# Nanobody variants against a HicA family addiction module toxin

Target, HicA family toxin: MPKLPNVKGKTLLKILEKEGYLLDHIQGSHHILRRQDGKKTTIPIHGSKDMPKGTLLGILTDLDISKDEFFLLLKKKK

Starting nanobody (VHH, numbered sequentially): EVQLVESGGGLVQPGGSLRLSCAASGFDFSEYAMSWVRQAPGKGLEWVATIGGLLSSTFYVDSVKGRFTISRDNAKKSLYLQMNSLRAEDTAVYYCAKGVVTRGRLEYRGQGTLVTVSS

Backbone model:
Amino acid sequence: MPKLPNVKGKTLLKILEKEGYLLDHIQGSHHILRRQDGKKTTIPIHGSKDMPKGTLLGILTDLDISKDEFFLLLKKKK
Amino acid sequence: EVQLVESGGGLVQPGGSLRLSCAASGFDFSEYAMSWVRQAPGKGLEWVATIGGLLSSTFYVDSVKGRFTISRDNAKKSLYLQMNSLRAEDTAVYYCAKGVVTRGRLEYRGQGTLVTVSS
Repeated sequence: MPKLPNVKGKTLLKILEKEGYLLDHIQGSHHILRRQDGKKTTIPIHGSKDMPKGTLLGILTDLDISKDEFFLLLKKKK
Repeated sequence: EVQLVESGGGLVQPGGSLRLSCAASGFDFSEYAMSWVRQAPGKGLEWVATIGGLLSSTFYVDSVKGRFTISRDNAKKSLYLQMNSLRAEDTAVYYCAKGVVTRGRLEYRGQGTLVTVSS
């Protein structure tokens, strides 16, 4: 896989839940994730569409997840 | 089936230390975040700490920062909570949980281990 490939919103949701983010609520297609210490992010889930790269990078920045850490998470997903 | 068994609780004086353990089975332990939560007498569940799955980042409620350390040993499928500088308000039943605390029932937690901090 190339560095930082396109990612579907459902895939990102599964990865983040395993890292300690919980689904706070859903509003339309927007899945609001929260960490217990207060960090939040919003994941838009549109079926099988890949997330725009800007949206993905914004989410990772919100959560203090580096690009290298995200690549590691993708390699470990089932 | 997911099983979590906490141990290591007891009676300690204020300022003392305890180390809690949680033995996990029935799931791919290393892949998931794990949490400690506690319930003081007559109170609801309070989140204490979480350690992430693959990244193993740690997060704490403000009242325990600098005193408690969450850790895990993926080879032993075990979760730990080192509690130092204990205070009376830390008295609670402590539960190990898969994932994070959600409103309502925790999907997976053990029976808990009692920590009593008494002067």

All structures and binding effects were predicted computationally rather than measured.

(1) A33K in CDR1 and T102S in CDR3 were together predicted to impair binding severely. In the starting design, A33 made a backbone-to-backbone hydrogen bond with target K18 and rested against target E19, while T102 only grazed target L22. The variant could not be placed reliably. A long, positive lysine may not fit so close to the target helix, although the two substitutions were not separated.

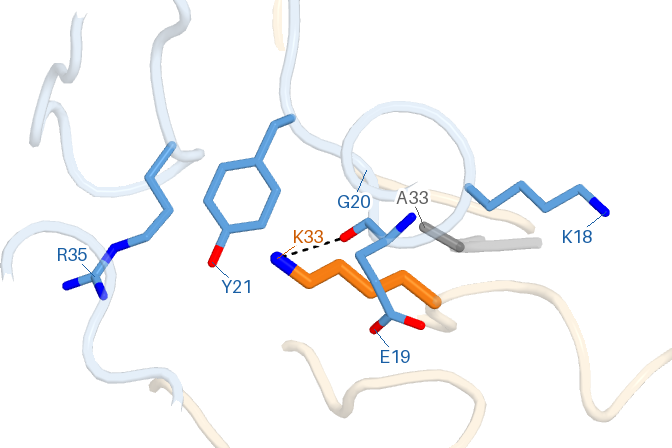
A33K near target K18, E19 and G20, with the old side chain in gray, the new one in orange and target residues in blue. The close-ups each come from a single predicted structure, whose polar contacts are dashed; only those that persist from model to model count as bonds in the text.

(2) With D28T in CDR1 and F59D in CDR2, predicted affinity decreased relative to the starting design. D28 had no persistent target contact, whereas the F59 ring lay against target R35. Loss of that packing is the likelier cause, but the variant's binding mode was too uncertain to confirm it.

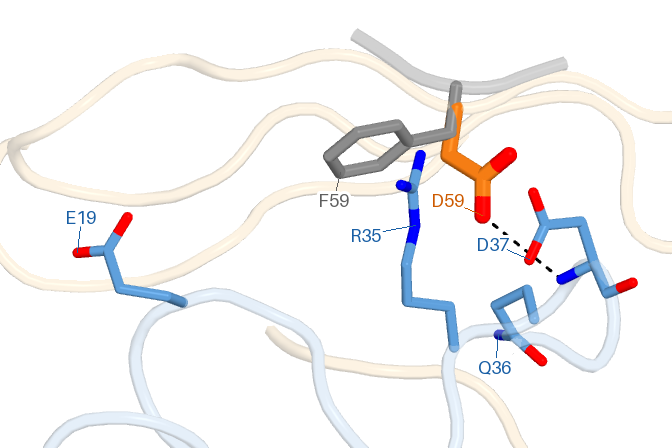
F59D near target R35, Q36 and D37.

(3) L54R in CDR2 was predicted to improve binding and gave the new baseline. Leucine had packed against target L72, L73 and K76. Arginine kept the L73 contact and the hydrogen bond from its own backbone to target E19, and added hydrogen bonds to the target backbone at L72 and K75. Its guanidinium group probably suits the carbonyls exposed where this helix ends. In CDR1, D28 gained a salt bridge with target K77, and E31 packed against the same lysine.

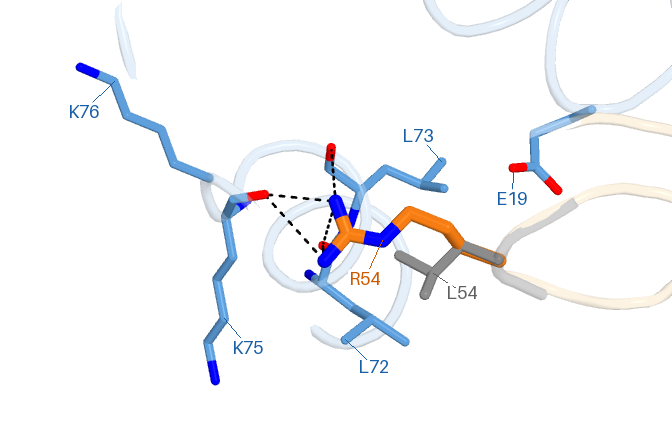
L54R near target E19, L72, L73, K75 and K76.

(4) F59D alone was predicted to diminish binding. The aspartate formed a salt bridge with target R35 in place of the aromatic packing, but it also sat against the negatively charged target D37. Binder R54 lost its hydrogen bond to the target L72 backbone as well. With opposite charges so close together on the target, a neutral ring appears to suit this patch better than an acid.

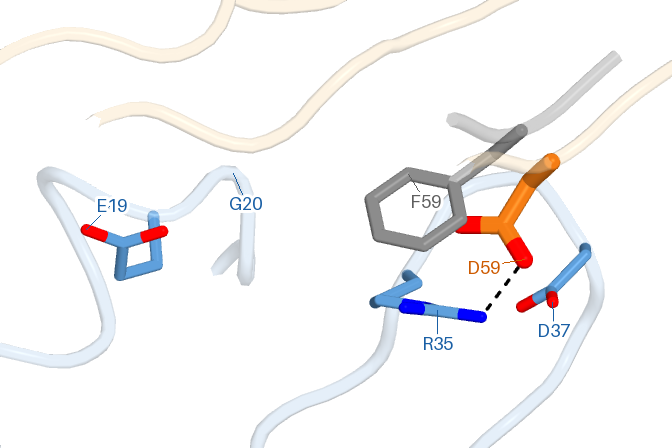
F59D near target R35 and D37.

(5) The CDR2 variant carrying G52Y and R54K was predicted to bind worse than the baseline. Where glycine had only brushed the target, tyrosine packed against target E19, G20, Y21 and Q36 and hydrogen-bonded to the Q36 backbone. However, binder A33 and G53 lost their backbone bonds to target K18, and binder Y32 lost its packing there, suggesting that the ring displaced the loops. K54 still bonded to the target backbone at K75 but no longer at L72, and its charge lay near that of target K18. Either substitution could have been responsible.

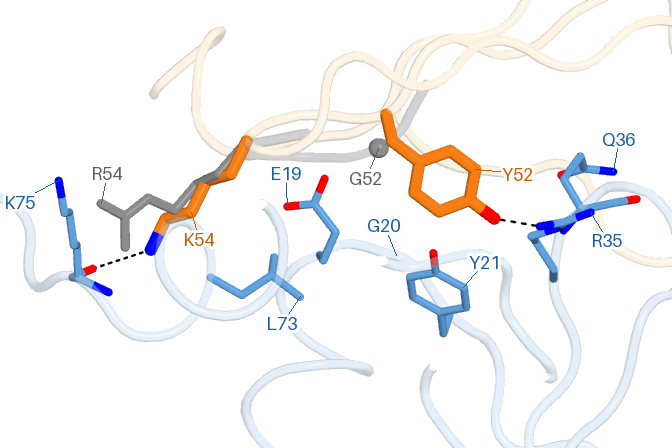
G52Y and R54K near target E19, Y21, Q36, L73 and K75.

(6) R54N decreased predicted affinity. Asparagine kept the backbone hydrogen bond to target E19 and lay against target K76, but was apparently too short to reach the backbone groups that arginine had engaged. The contacts of binder D28 and E31 with target K77 also disappeared.

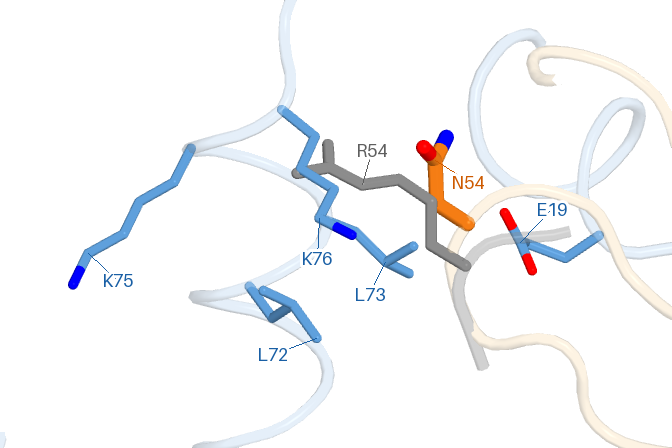
R54N near target E19, L72, K75 and K76.

(7) D28Q in CDR1 with S56H in CDR2 left predicted affinity essentially unchanged, and neither was kept. Glutamine gave up the salt bridge to target K77, while histidine, like serine, only skimmed target E19. Binder T102 picked up packing against target L22. The salt bridge may have contributed little, or its loss may have been offset.

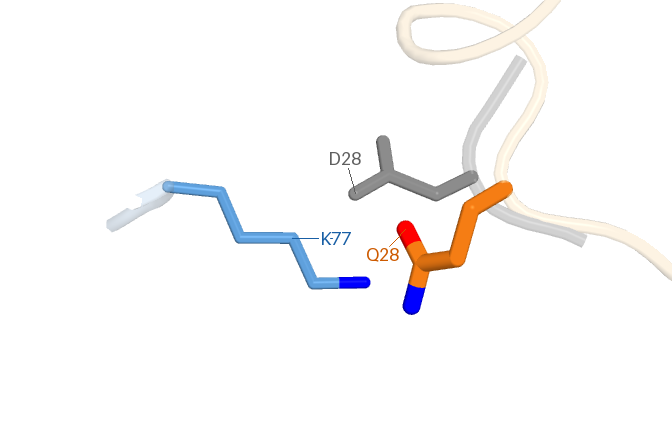
D28Q near target K77.

(8) G53Y in CDR2 was predicted to diminish binding sharply. The glycine backbone had hydrogen-bonded to the backbone of target K18 and to target E19. No dependable pose emerged for the variant. Such a close approach to the helix probably leaves no room for an aromatic ring, and the loop may also need glycine's conformational freedom.

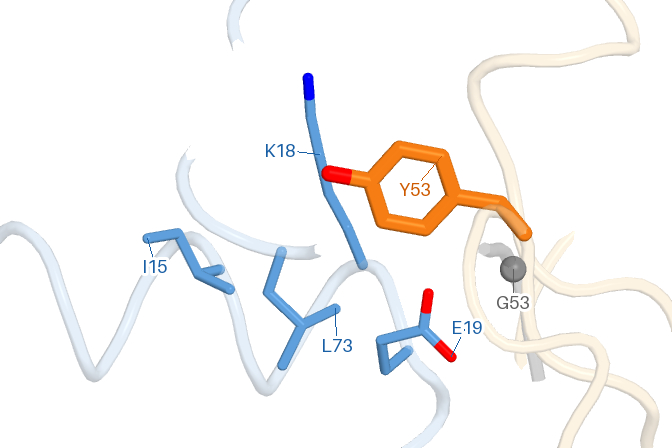
G53Y near target I15, K18, E19 and L73.

(9) Combining A33S in CDR1 with G52D in CDR2 caused a large decrease in predicted affinity. A33 had supplied a backbone bond to target K18, and G52 had lightly touched target K18 and E19. The variant's contacts could not be assigned with confidence. An aspartate might crowd this spot and repel target E19, but an effect of the serine could not be excluded.

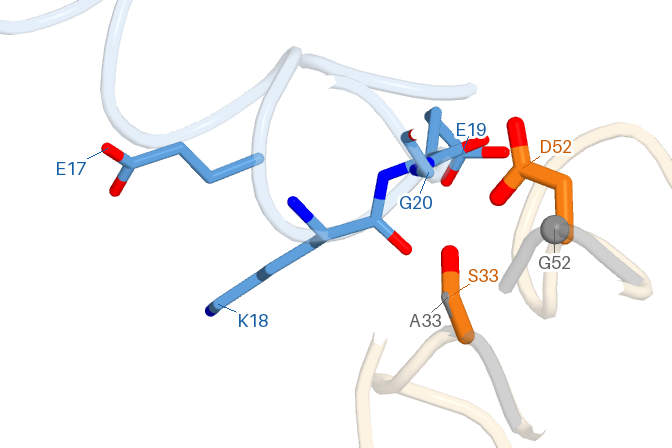
A33S and G52D laid onto the earlier design's pose, near target E17, K18, E19 and G20.

(10) The D28N variant was predicted to bind about as well as the baseline, which was retained. The neutral amide made only glancing contact with target K77 and K78, where the aspartate had formed a salt bridge with K77. Because this substitution removed the charge while preserving size, it suggested that the bridge added little, as is common for exposed ion pairs.

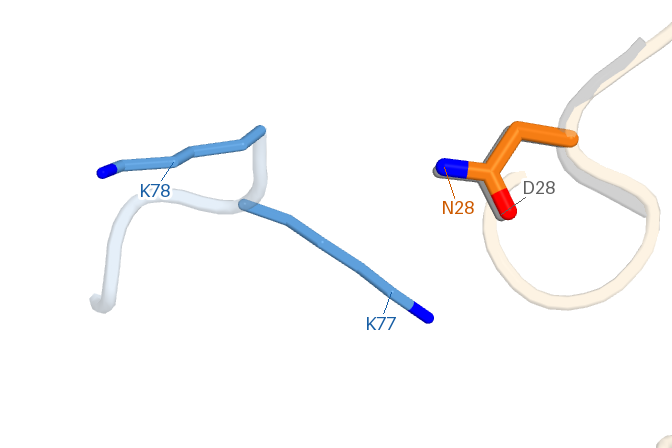
D28N near target K77 and K78.

(11) R54F was predicted to impair binding. Phenylalanine packed against target L72, L73 and K76 much as the original leucine had, but its ring could not replace arginine's hydrogen bonds to the target backbone. Binder D28 and E31 again lost contact with target K77. Together with R54N, this suggested that position 54 benefits from reach and hydrogen-bond donors in the same side chain.

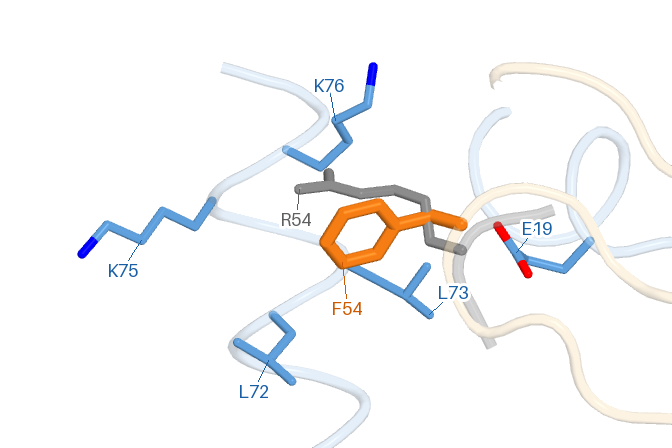
R54F near target L72, L73, K75 and K76.

(12) F59G in CDR2 and V100I in CDR3 gave a variant predicted to bind far worse. Glycine removed the ring that had rested on target R35, and isoleucine added bulk where valine already met target G20 and L22. Lost packing and crowding were both plausible, but the modelled complex was too uncertain to distinguish them.

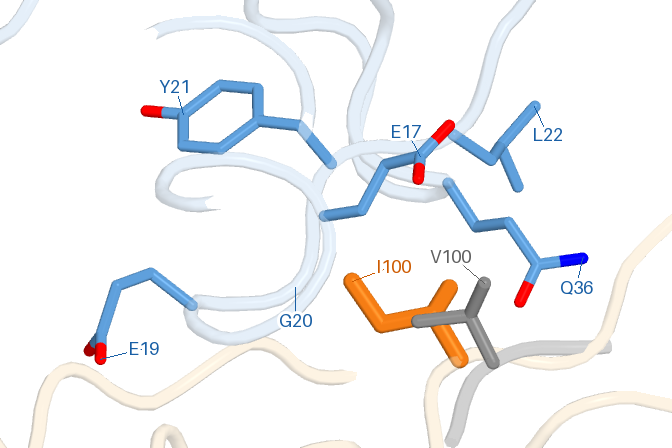
V100I laid onto the earlier design's pose, near target G20, Y21 and L22.

(13) With S30D in CDR1 and S57T in CDR2, predicted affinity increased, and both joined R54 in the baseline. Neither serine had made lasting contact with the target. D30 formed a salt bridge with target K77, T57 lightly touched target R35, and binder F59 extended its packing to target G20. An additional acid plausibly complements the target's lysine-rich C-terminal tail, although the gain could not be assigned to either substitution alone.

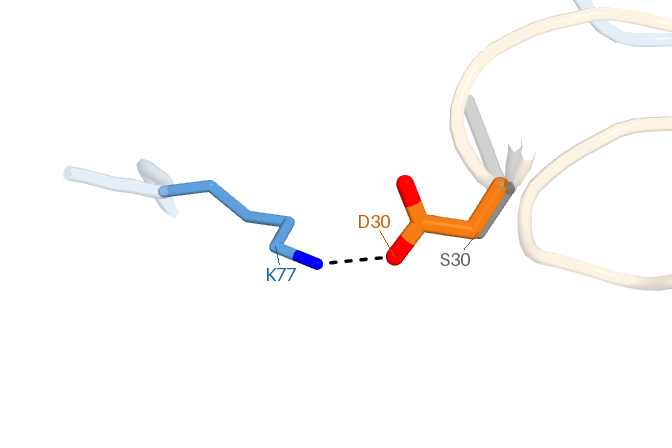
S30D near target K77.

(14) The CDR3 substitutions V100A and R103E were predicted to boost binding, and both were carried into the baseline. Alanine preserved valine's packing against target G20 and L22, while position 103 had no stable target contact before or after. Binder R54 gained a hydrogen bond to the backbone of target L73. The smaller side chain may have let the nanobody settle closer, or the charge reversal may have suited the lysine-rich target at a distance. The contacts did not resolve this.

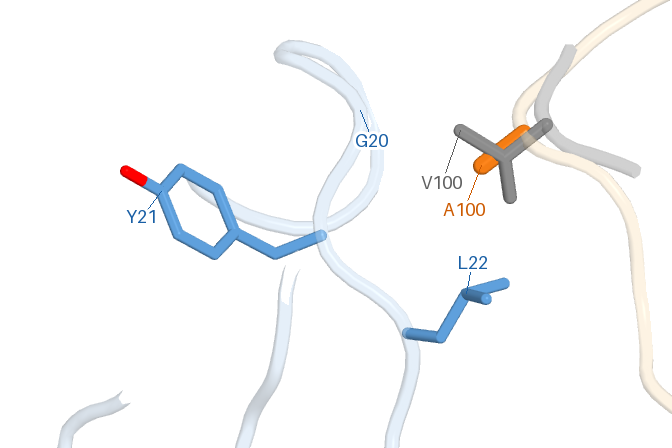
V100A near target G20, Y21 and L22.

(15) G52Q with F59H, both in CDR2, decreased predicted affinity greatly. Glutamine hydrogen-bonded to target Y21 and the target E19 backbone. Histidine kept the packing against target R35 and D37 but not G20. Meanwhile, binder G53 lost its backbone bond to target K18, binder R54 its bond to target L73, and binder L55 its packing against target E19. As with G52Y, new contacts at position 52 seemed to come at the expense of neighboring ones, though both variants carried a second substitution.

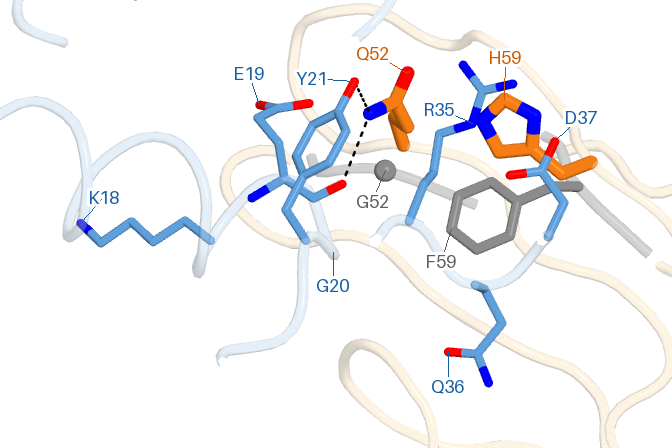
G52Q and F59H near target E19, G20, Y21, R35 and D37.

(16) G53H with F59E, both in CDR2, was predicted to impair binding severely, and no reliable binding mode was found. Histidine put a ring where glycine had bonded closely to target K18 and E19. Glutamate replaced the aromatic packing against target G20, R35 and D37 with a negative charge. These substitutions resembled G53Y and F59D, each unfavorable alone, so both may have contributed.

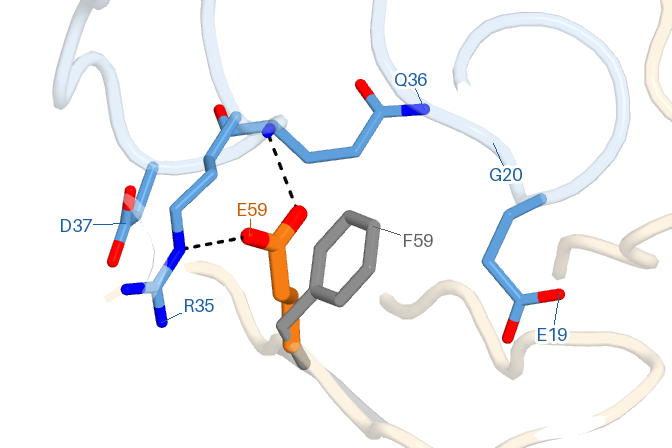
F59E near target G20, R35 and D37.

The best design was variant 14, which carried S30D, L54R, S57T, V100A and R103E. It was predicted to bind far better than the starting nanobody, and its interface was modelled with confidence.

Final sequence: EVQLVESGGGLVQPGGSLRLSCAASGFDFDEYAMSWVRQAPGKGLEWVATIGGRLSTTFYVDSVKGRFTISRDNAKKSLYLQMNSLRAEDTAVYYCAKGAVTEGRLEYRGQGTLVTVSS

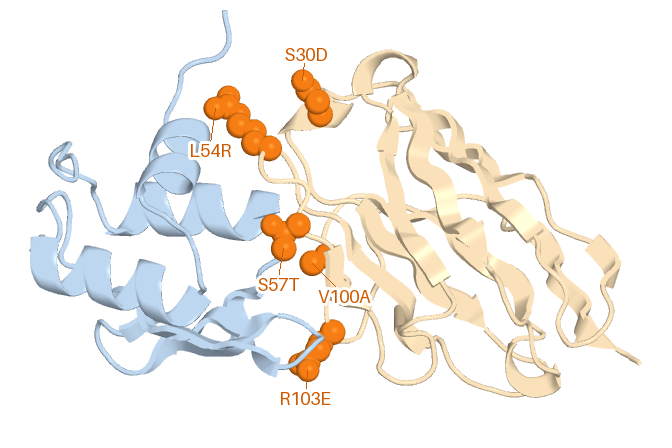
The final complex, with the target in pale blue, the binder in pale orange and the side chains that differ from the start as orange spheres.

Overall, the predictions favored a binder whose backbone lay close to target K18 and E19, hydrogen-bonded through binder A33 and G53 to L55. Alanine at 33 and glycine at 52 and 53 appeared to allow that approach. Arginine was the preferred residue at 54, where it reached the target backbone at L72, L73 and K75. Phenylalanine was preferred at 59, against target G20, R35 and D37. Binder Y32, framework W47 and L55 supplied further packing but were never varied.

The predictions also favored two pairs of substitutions: an acid at 30 facing target K77 together with threonine at 57, and a small alanine at 100 against target G20 and L22 together with glutamate at 103. The charge at binder position 28 appeared dispensable. The predictions argued against rings at 53, an acid at 59 beside target D37, and short or purely hydrophobic side chains at 54. Larger residues at 33 and 52 also looked best avoided, although they were tested only alongside other substitutions.